A binder for this carbonic anhydrase from Planctomycetota has a mixed surface to cover. Leucine, phenylalanine and proline offer greasy footholds, but they lie among charged side chains and a polar loop that give up water at a cost. The problem is to bury the first kind while finding partners for the second.

The target sequence is: MSFCTAINCMDGRIQLLVIPFLQTRFKAEFVDCITEPGPVRVFDQTTDPAMLKSILTRIDISVNHHGSSQIAVCAHPDCSGNPVEDEVQKAQLKKATAFLKETYPAVTVAGFWIESNQQPQEYC

The starting design, a 76-residue minibinder, is: DQEIIDAARRLAELARTDGDRRIAKIIIKHLIRQLREDDPDGNGEAVRLLRRFIREIDREDRRQRRHHHHHHHHHQ

The two are predicted to dock like this:
């Protein structure tokens, strides 16, 4: 069995876009879904260390126990959990991706931007 | 900044496993970076306290490694 990790918004509108896309992109049979309302904001803030701990704990399970060798970080416009301008959210996506690359240097980490009803675009 | 310090203290104090301590250090280092970016000239006391928590975690890591090594050599 092969796994990858996806950190993504909980928004149900994008789940079926993201999961099959990542299975193909990473050649992974399974996608470990780690969702929050607008999770890229958590990496850009100091106000919720408990949420960051929860995300990292779940990433550790996916990487260390399931053997995921690839992590996707996803963001999308009109996220009610992160109601910022698109350029702000894209900067947050870039920062979250860079943080995870530093934290998991042996894992491939990529950031994806998902426009409404479109396939994810690799952004960083 | 007191909420950030309290949260970091709790992360450090409640870390029970090698994994918990690893994650706690990652988060505390990330908090230091964010505090420096938000106010490069300020937040000095908060940063100092957060660095102290990292040192306490490192001290506990060393204690656990010494304890672990002692127990492993009894059967050889």
């Amino acid at each position: 069995m092969s796994f990858c990790t996806a950190i993504n918004c909980m928004d149900g509108r994008i789940q079926l876009l993201v999961i099959p896309f990542l299975q193909t992109r990473f050649k992974a049979e399974f996608v470990d879904c780690i969702t929050e309302p607008g999770p890229v904001r958590v990496f850009d803030q100091t106000t919720d260390p408990a949420m960051l701990k929860s995300i990292l704990t779940r990433i550790d399970i996916s990487v260390n126990h399931h053997g995921s060798s690839q992590i996707a970080v996803c963001a999308h416009p009109d996220c009610s959990g992160n109601p910022v301008e698109d350029e702000v959210q894209k900067a947050q996506l870039k920062k979250a991706t860079a943080f995870l690359k530093e934290t998991y240097p042996a894992v491939t980490v990529a950031g994806f931007w998902i426009e409404s009803n479109q396939q994810p675009q690799e952004y960083c | 900044d007191q909420e950030i310090i309290d949260a970091a203290r709790r992360l450090a104090e409640l870390a029970r496993t090698d994994g918990d301590r690893r994650i706690a250090k990652i988060i505390i280092k990330h908090l230091i970076r964010q505090l420096r970016e938000d106010d490069p000239d300020g937040n000095g006391e908060a940063v100092r306290l957060l660095r102290r928590f990292i040192r306490e975690i490192d001290r506990e890591d060393r204690r656990q490694r010494r304890h672990h090594h002692h127990h492993h050599h009894h059967h050889q």

The binder's second helix makes most of the contact, with its first helix alongside. All structures and binding effects here are computed, with none measured in a laboratory. Each round mutates the binder and is compared with the running best.

Round 1: what do Ala7Gly and Ile27Val do to the starting design?

Prediction: a gain, and both mutations are carried forward. In the first helix, Gly7 mostly withdraws from target Pro49. In the second, Val27 gives up target Leu56, keeps Leu52 and Lys53, and picks up Pro49. Binder Leu11 also reaches that proline, and binder Asp20 pairs with target Lys53. Smaller side chains may let the helices settle closer, though neither mutation can be credited alone.

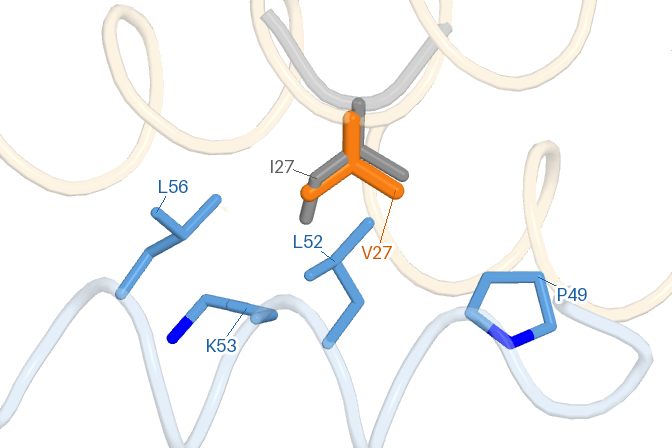
Ile27Val near Pro49, Leu52, Lys53 and Leu56, with the old side chain gray, the new one orange and target residues blue. In every panel, a dashed line is a polar contact in that particular model; some don't hold up in repeat predictions, and the text doesn't count them.

Round 2: how do Gly19Arg and Asp38Asn fare, at opposite ends of the second helix?

Prediction: another gain, so both join the running best. Gly19 had no lasting contact, whereas arginine lies against target Asp60 and forms a salt bridge with it. Asp38 only grazed target Gln45, but asparagine, whose neutral amide can both donate and accept, hydrogen-bonds to it. Either or both could be responsible.

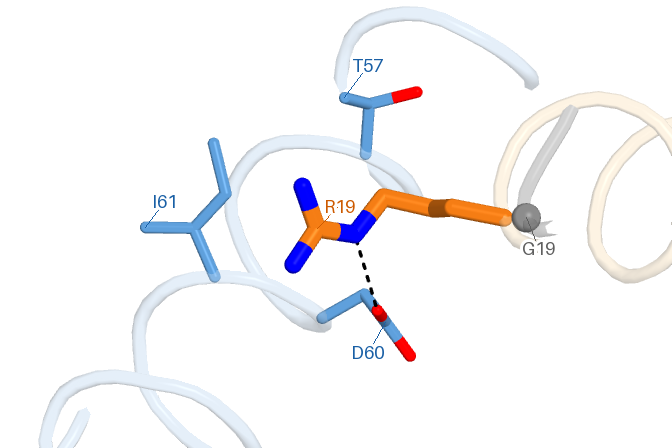
Gly19Arg beside target Thr57, Asp60 and Ile61.

Round 3: what happens with Val27Ala and Asn38Tyr?

Prediction: a large loss, and both are dropped. Of valine's target partners Pro49, Leu52 and Lys53, alanine retains only the leucine. Tyr38 abandons target Gln45, and binder His30 and Gln34 lose hydrogen bonds to target Thr46. An underfilled center and a loosened hold on the loop are both plausible causes.

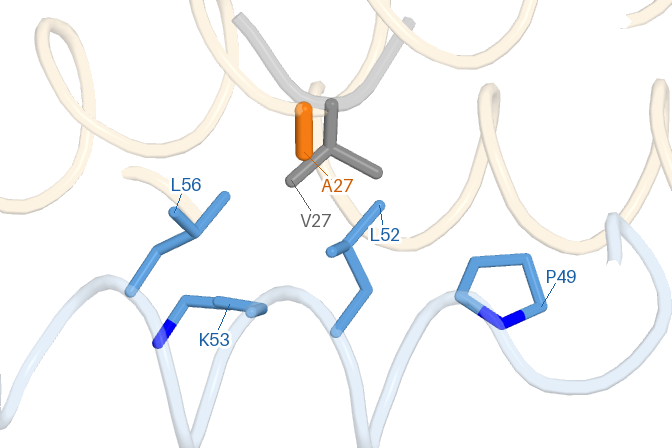
Val27Ala beside target Pro49, Leu52, Lys53 and Leu56.

Round 4: what about Ile4Val and Arg36Gln?

Prediction: no real change, so the running best stands. Near the binder's N-terminus, Ile4 only brushed target Thr46 and Pro49, while valine rests against Thr47. Position 36 has no stable target partner in either form. Both sites appear peripheral.

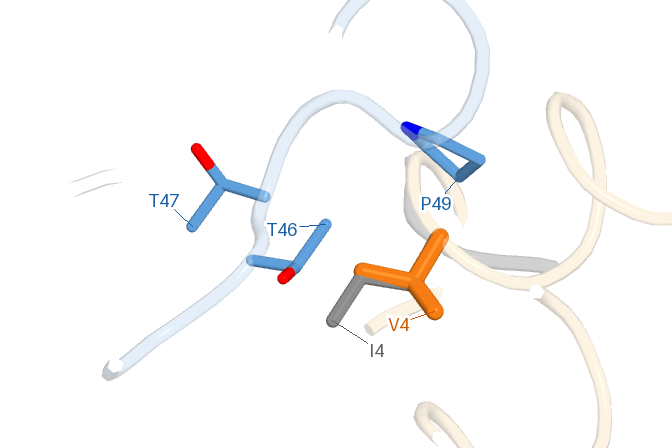
Ile4Val beside target Thr46, Thr47 and Pro49.

Round 5: where do Gly7Tyr and Glu37Asp lead?

Prediction: this pair brings a steep loss and is discarded. Tyrosine covers target Pro49 and Ala50, but binder Leu11 and Val27 lose the proline, and binder Asp20 parts from target Lys53. The ring may wedge the surfaces apart. Meanwhile Asp37, a methylene shorter than glutamate, drops the salt bridge to target Lys95.

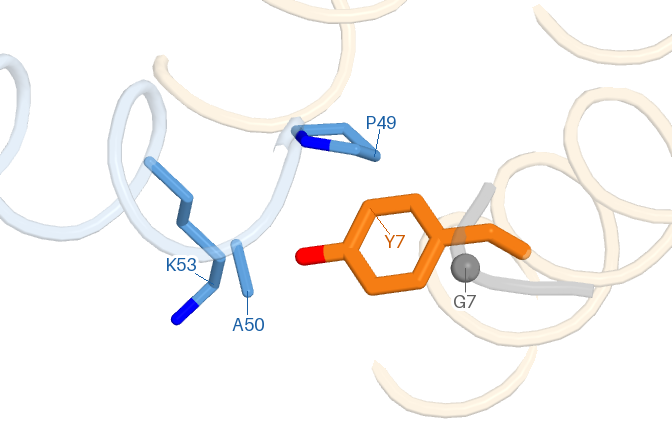
Gly7Tyr beside target Pro49, Ala50 and Lys53.

Round 6: how does the second helix respond to His30Arg and Arg33Asp?

Prediction: about even, and neither is kept. Like histidine, Arg30 contacts target Leu52 and Phe99 and hydrogen-bonds to the Phe43 backbone. It trades a bond with target Thr46 for one with the Asp44 backbone, while bringing positive charge near Lys95. Asp33 forfeits the salt bridge to target Glu102. That bridge may be dispensable, or Arg30 may compensate.

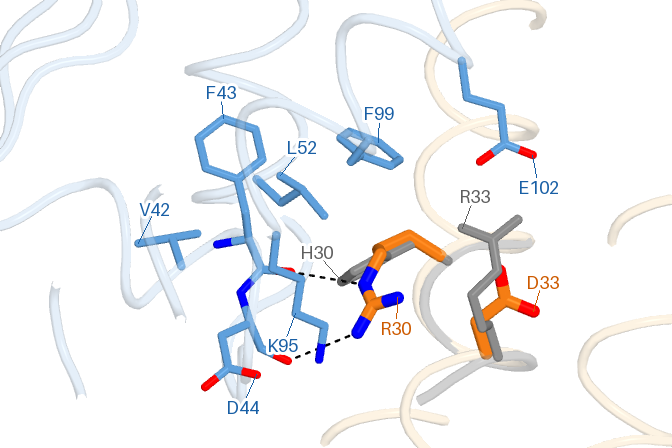
His30Arg and Arg33Asp with target residues including Phe43, Asp44, Lys95 and Glu102.

Round 7: what comes of Glu3Ala with Ile4Val?

Prediction: the pair is neutral and is left behind. Alanine gives up a faint contact with target Thr47, and Val4 again settles against that threonine. As in round 4, the tip of the first helix seems to contribute little.

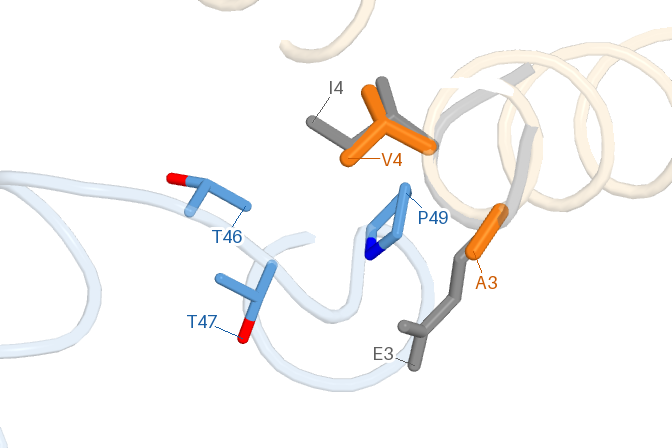
Glu3Ala and Ile4Val beside target Thr46, Thr47 and Pro49.

Round 8: what follows from Leu11Tyr and Leu31Ile?

Prediction: a large loss rules the pair out. Tyr11 keeps target Pro49 and Lys53 and adds a hydrogen bond to the Ala50 backbone. Ile31, however, branches closer to its backbone than leucine and only skims target Thr46 and Pro49. Binder Val27 loses the proline too, and binder Asp20 its salt bridge. Either shape change could disturb the fit.

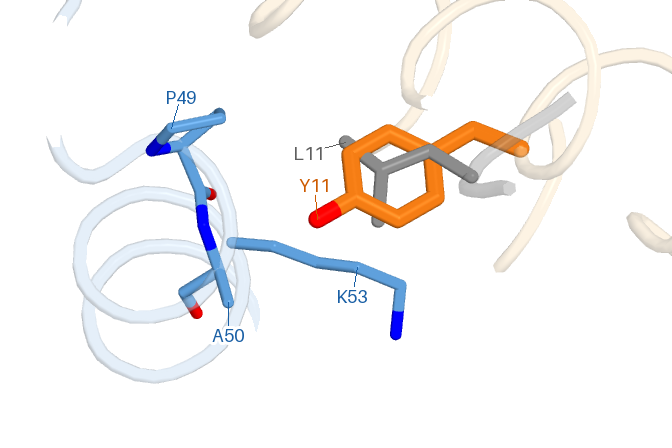
Leu11Tyr beside target Pro49, Ala50 and Lys53.

Round 9: what is the effect of Gln34Glu and Asn38Asp?

Prediction: a loss, so the amides stay. Gln34 lay against target Gln45 and Thr46 and hydrogen-bonded to the Thr46 backbone. Glutamate loses that bond and sits near the like charge of target Asp44. It pairs with target Lys95, but binder Glu37 lets go of that lysine. Asp38 also releases target Gln45. This loop seems to prefer neutral partners.

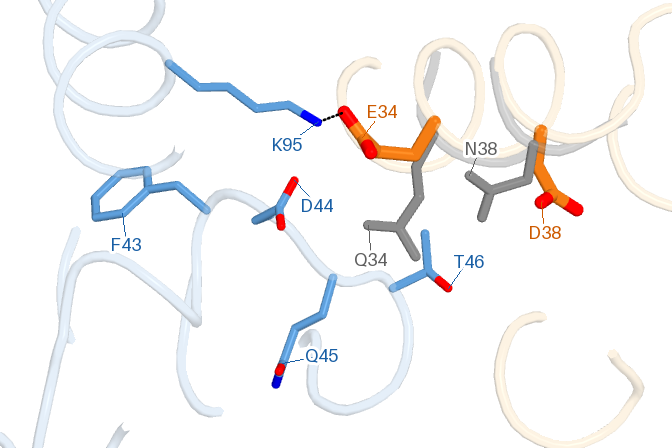
Gln34Glu and Asn38Asp with target residues including Asp44, Gln45, Thr46 and Lys95.

Round 10: how do Glu3Met and Asp20Tyr compare?

Prediction: a draw, leaving the running best in place. Met3 stays marginal, brushing target Thr47 and Pro49. Tyr20 exchanges the salt bridge with target Lys53 for contact with Thr57 and Ile61. Binder Asp18 takes over the lysine, while binder Arg19 loses target Asp60. These trades may roughly cancel.

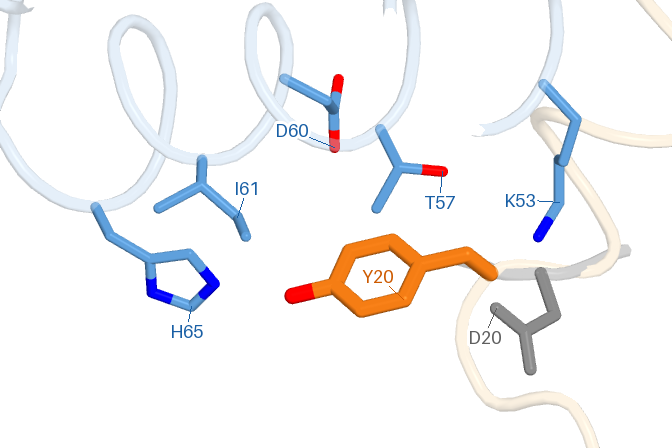
Asp20Tyr with target residues including Lys53, Thr57, Asp60 and Ile61.

Round 11: what do Leu11Ile and Arg22Ser bring?

Prediction: little difference, and neither is adopted. Ile11 shifts from target Pro49 to Ala50 while staying against Lys53. Ser22 gives up the salt bridge to target Asp60, perhaps cheaply because binder Arg19 still pairs with that aspartate.

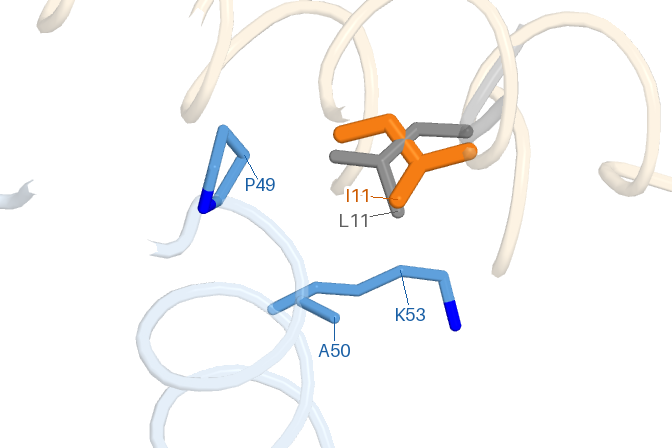
Leu11Ile beside target Pro49, Ala50 and Lys53.

Round 12: what results from Glu3Asp and Leu31Lys?

Prediction: the design suffers a heavy loss, and both are set aside. Asp3 remains on the fringe. Lys31 keeps target Pro49 and hydrogen-bonds to the Gln45 backbone, but loses leucine's contact with Thr46. Binder His30 and Gln34 lose their bonds to that threonine, with Gln34 shifting to the backbone of target Phe43 and Asp44. Since position 3 tolerated other changes, lysine is the likelier cause.

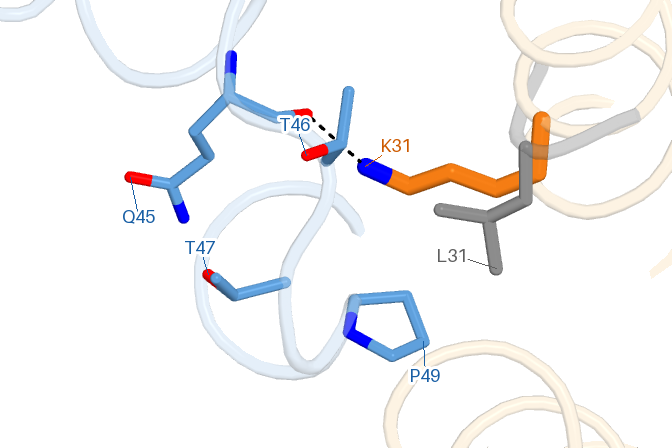
Leu31Lys beside target Gln45, Thr46, Thr47 and Pro49.

Round 13: how do Arg22Gln and Asn38Asp work out?

Prediction: a loss, and the running best holds. Gln22 drops the salt bridge with target Asp60, and Asp38 turns the hydrogen bond with target Gln45 into a glancing contact. The same bridge went without evident cost in round 11, so suspicion falls mainly on Asp38.

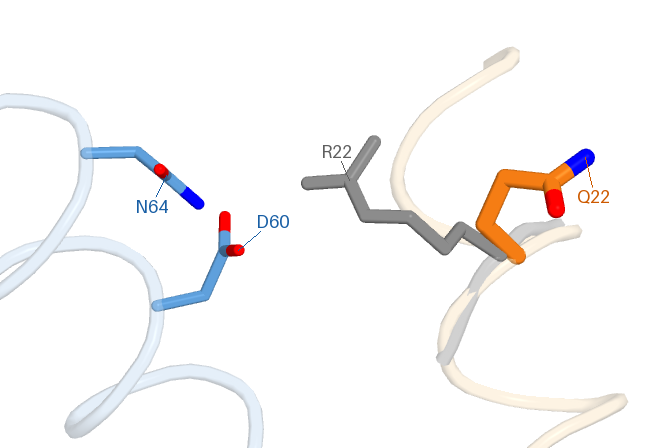
Arg22Gln beside target Asp60 and Asn64.

Round 14: what happens with Asp20Phe and Ile26Thr?

Prediction: a large loss, so neither stays. Phe20 surrenders the salt bridge and only grazes target Lys53 and Thr57. Ile26 spanned target Phe99 and Thr103, but the smaller, more polar threonine holds just Phe99. Farther along, binder Gln34 and Asn38 lose their hydrogen bonds to the loop. Tyrosine's tolerance at 20 points toward Thr26, although phenylalanine lacks its compensating contacts.

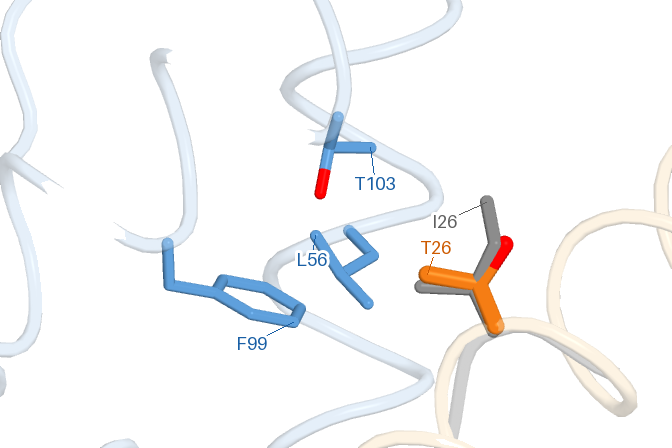
Ile26Thr beside target Leu56, Phe99 and Thr103.

Round 15: what about Gln34Glu with Asn38Glu?

Prediction: the result is a loss, and both are rejected. Glu34 again pairs with target Lys95, crowds the negative Asp44 and loses the Thr46 backbone bond. Glu38 fails to hold target Gln45. Binder Glu37 keeps its salt bridge this time, which further suggests that the trouble lies at the loop.

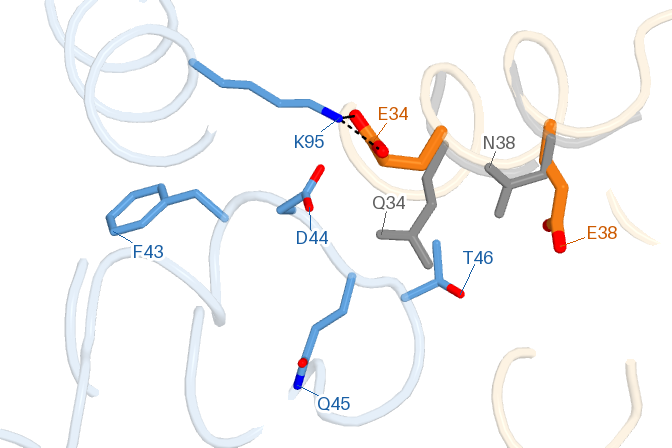
Gln34Glu and Asn38Glu with target residues including Asp44, Gln45, Thr46 and Lys95.

Round 16: where do Leu11Ala and Leu31Phe leave the design?

Prediction: with a large loss, so both leucines remain. Ala11 no longer reaches target Pro49 or Lys53. Phe31 keeps target Thr46 and Pro49 and adds Leu52, yet binder Val27 loses the proline and binder His30 its bond to Thr46. A gap at 11, excess bulk at 31, or both could explain it.

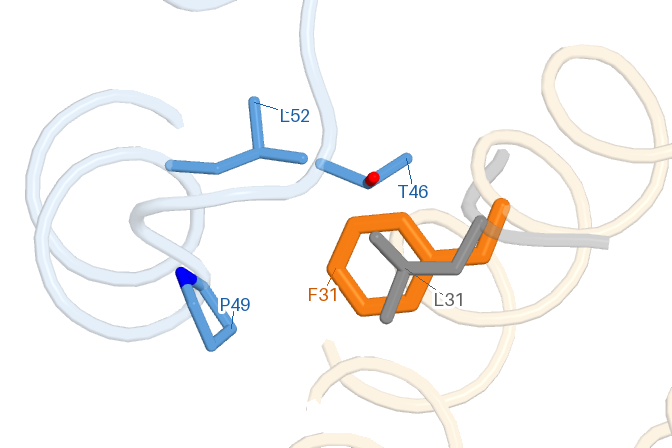
Leu31Phe beside target Thr46, Pro49 and Leu52.

The best design overall comes from round 2 and carries Ala7Gly, Gly19Arg, Ile27Val and Asp38Asn. It shows a large predicted gain over the start, with a confidently modelled interface.

Its sequence is: DQEIIDGARRLAELARTDRDRRIAKIVIKHLIRQLRENDPDGNGEAVRLLRRFIREIDREDRRQRRHHHHHHHHHQ

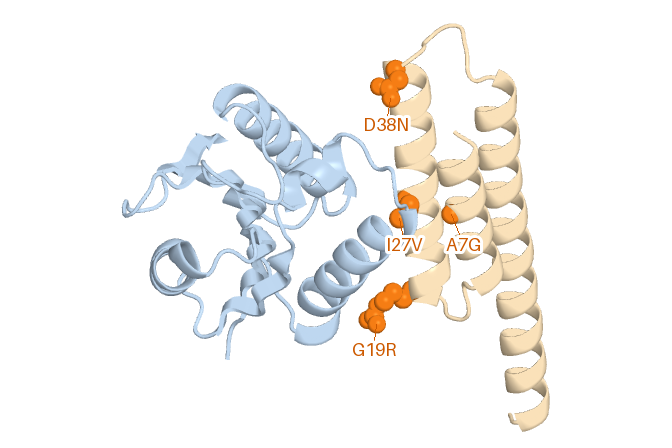
The final complex, with the target pale blue, the binder pale orange and side chains that differ from the start as orange spheres.

What does this target want? With the caveat that mutations came in pairs, the predictions favor a core of medium-sized aliphatic side chains. Binder Leu11, Val27 and Leu31 surround target Pro49, Ile23 lies along the helix bearing Lys53 and Leu56, and Ile26 covers Phe99 and Thr103. Position 7 appears best kept small. Isoleucine seems acceptable at 11, but every design that replaced Leu31 showed a large predicted loss.

At the target's loop, the predictions favor hydrogen-bond donors: histidine or perhaps arginine at binder position 30, and neutral amides at 34 and 38. Around the rim, binder Arg19, Asp20 and Glu37 complement target Asp60, Lys53 and Lys95, though individual salt bridges, including those from binder Arg22 and Arg33, look negotiable. They disfavor acids at 34 and 38, aromatic bulk near target Pro49, and shrinking the core side chains until they lose their partners.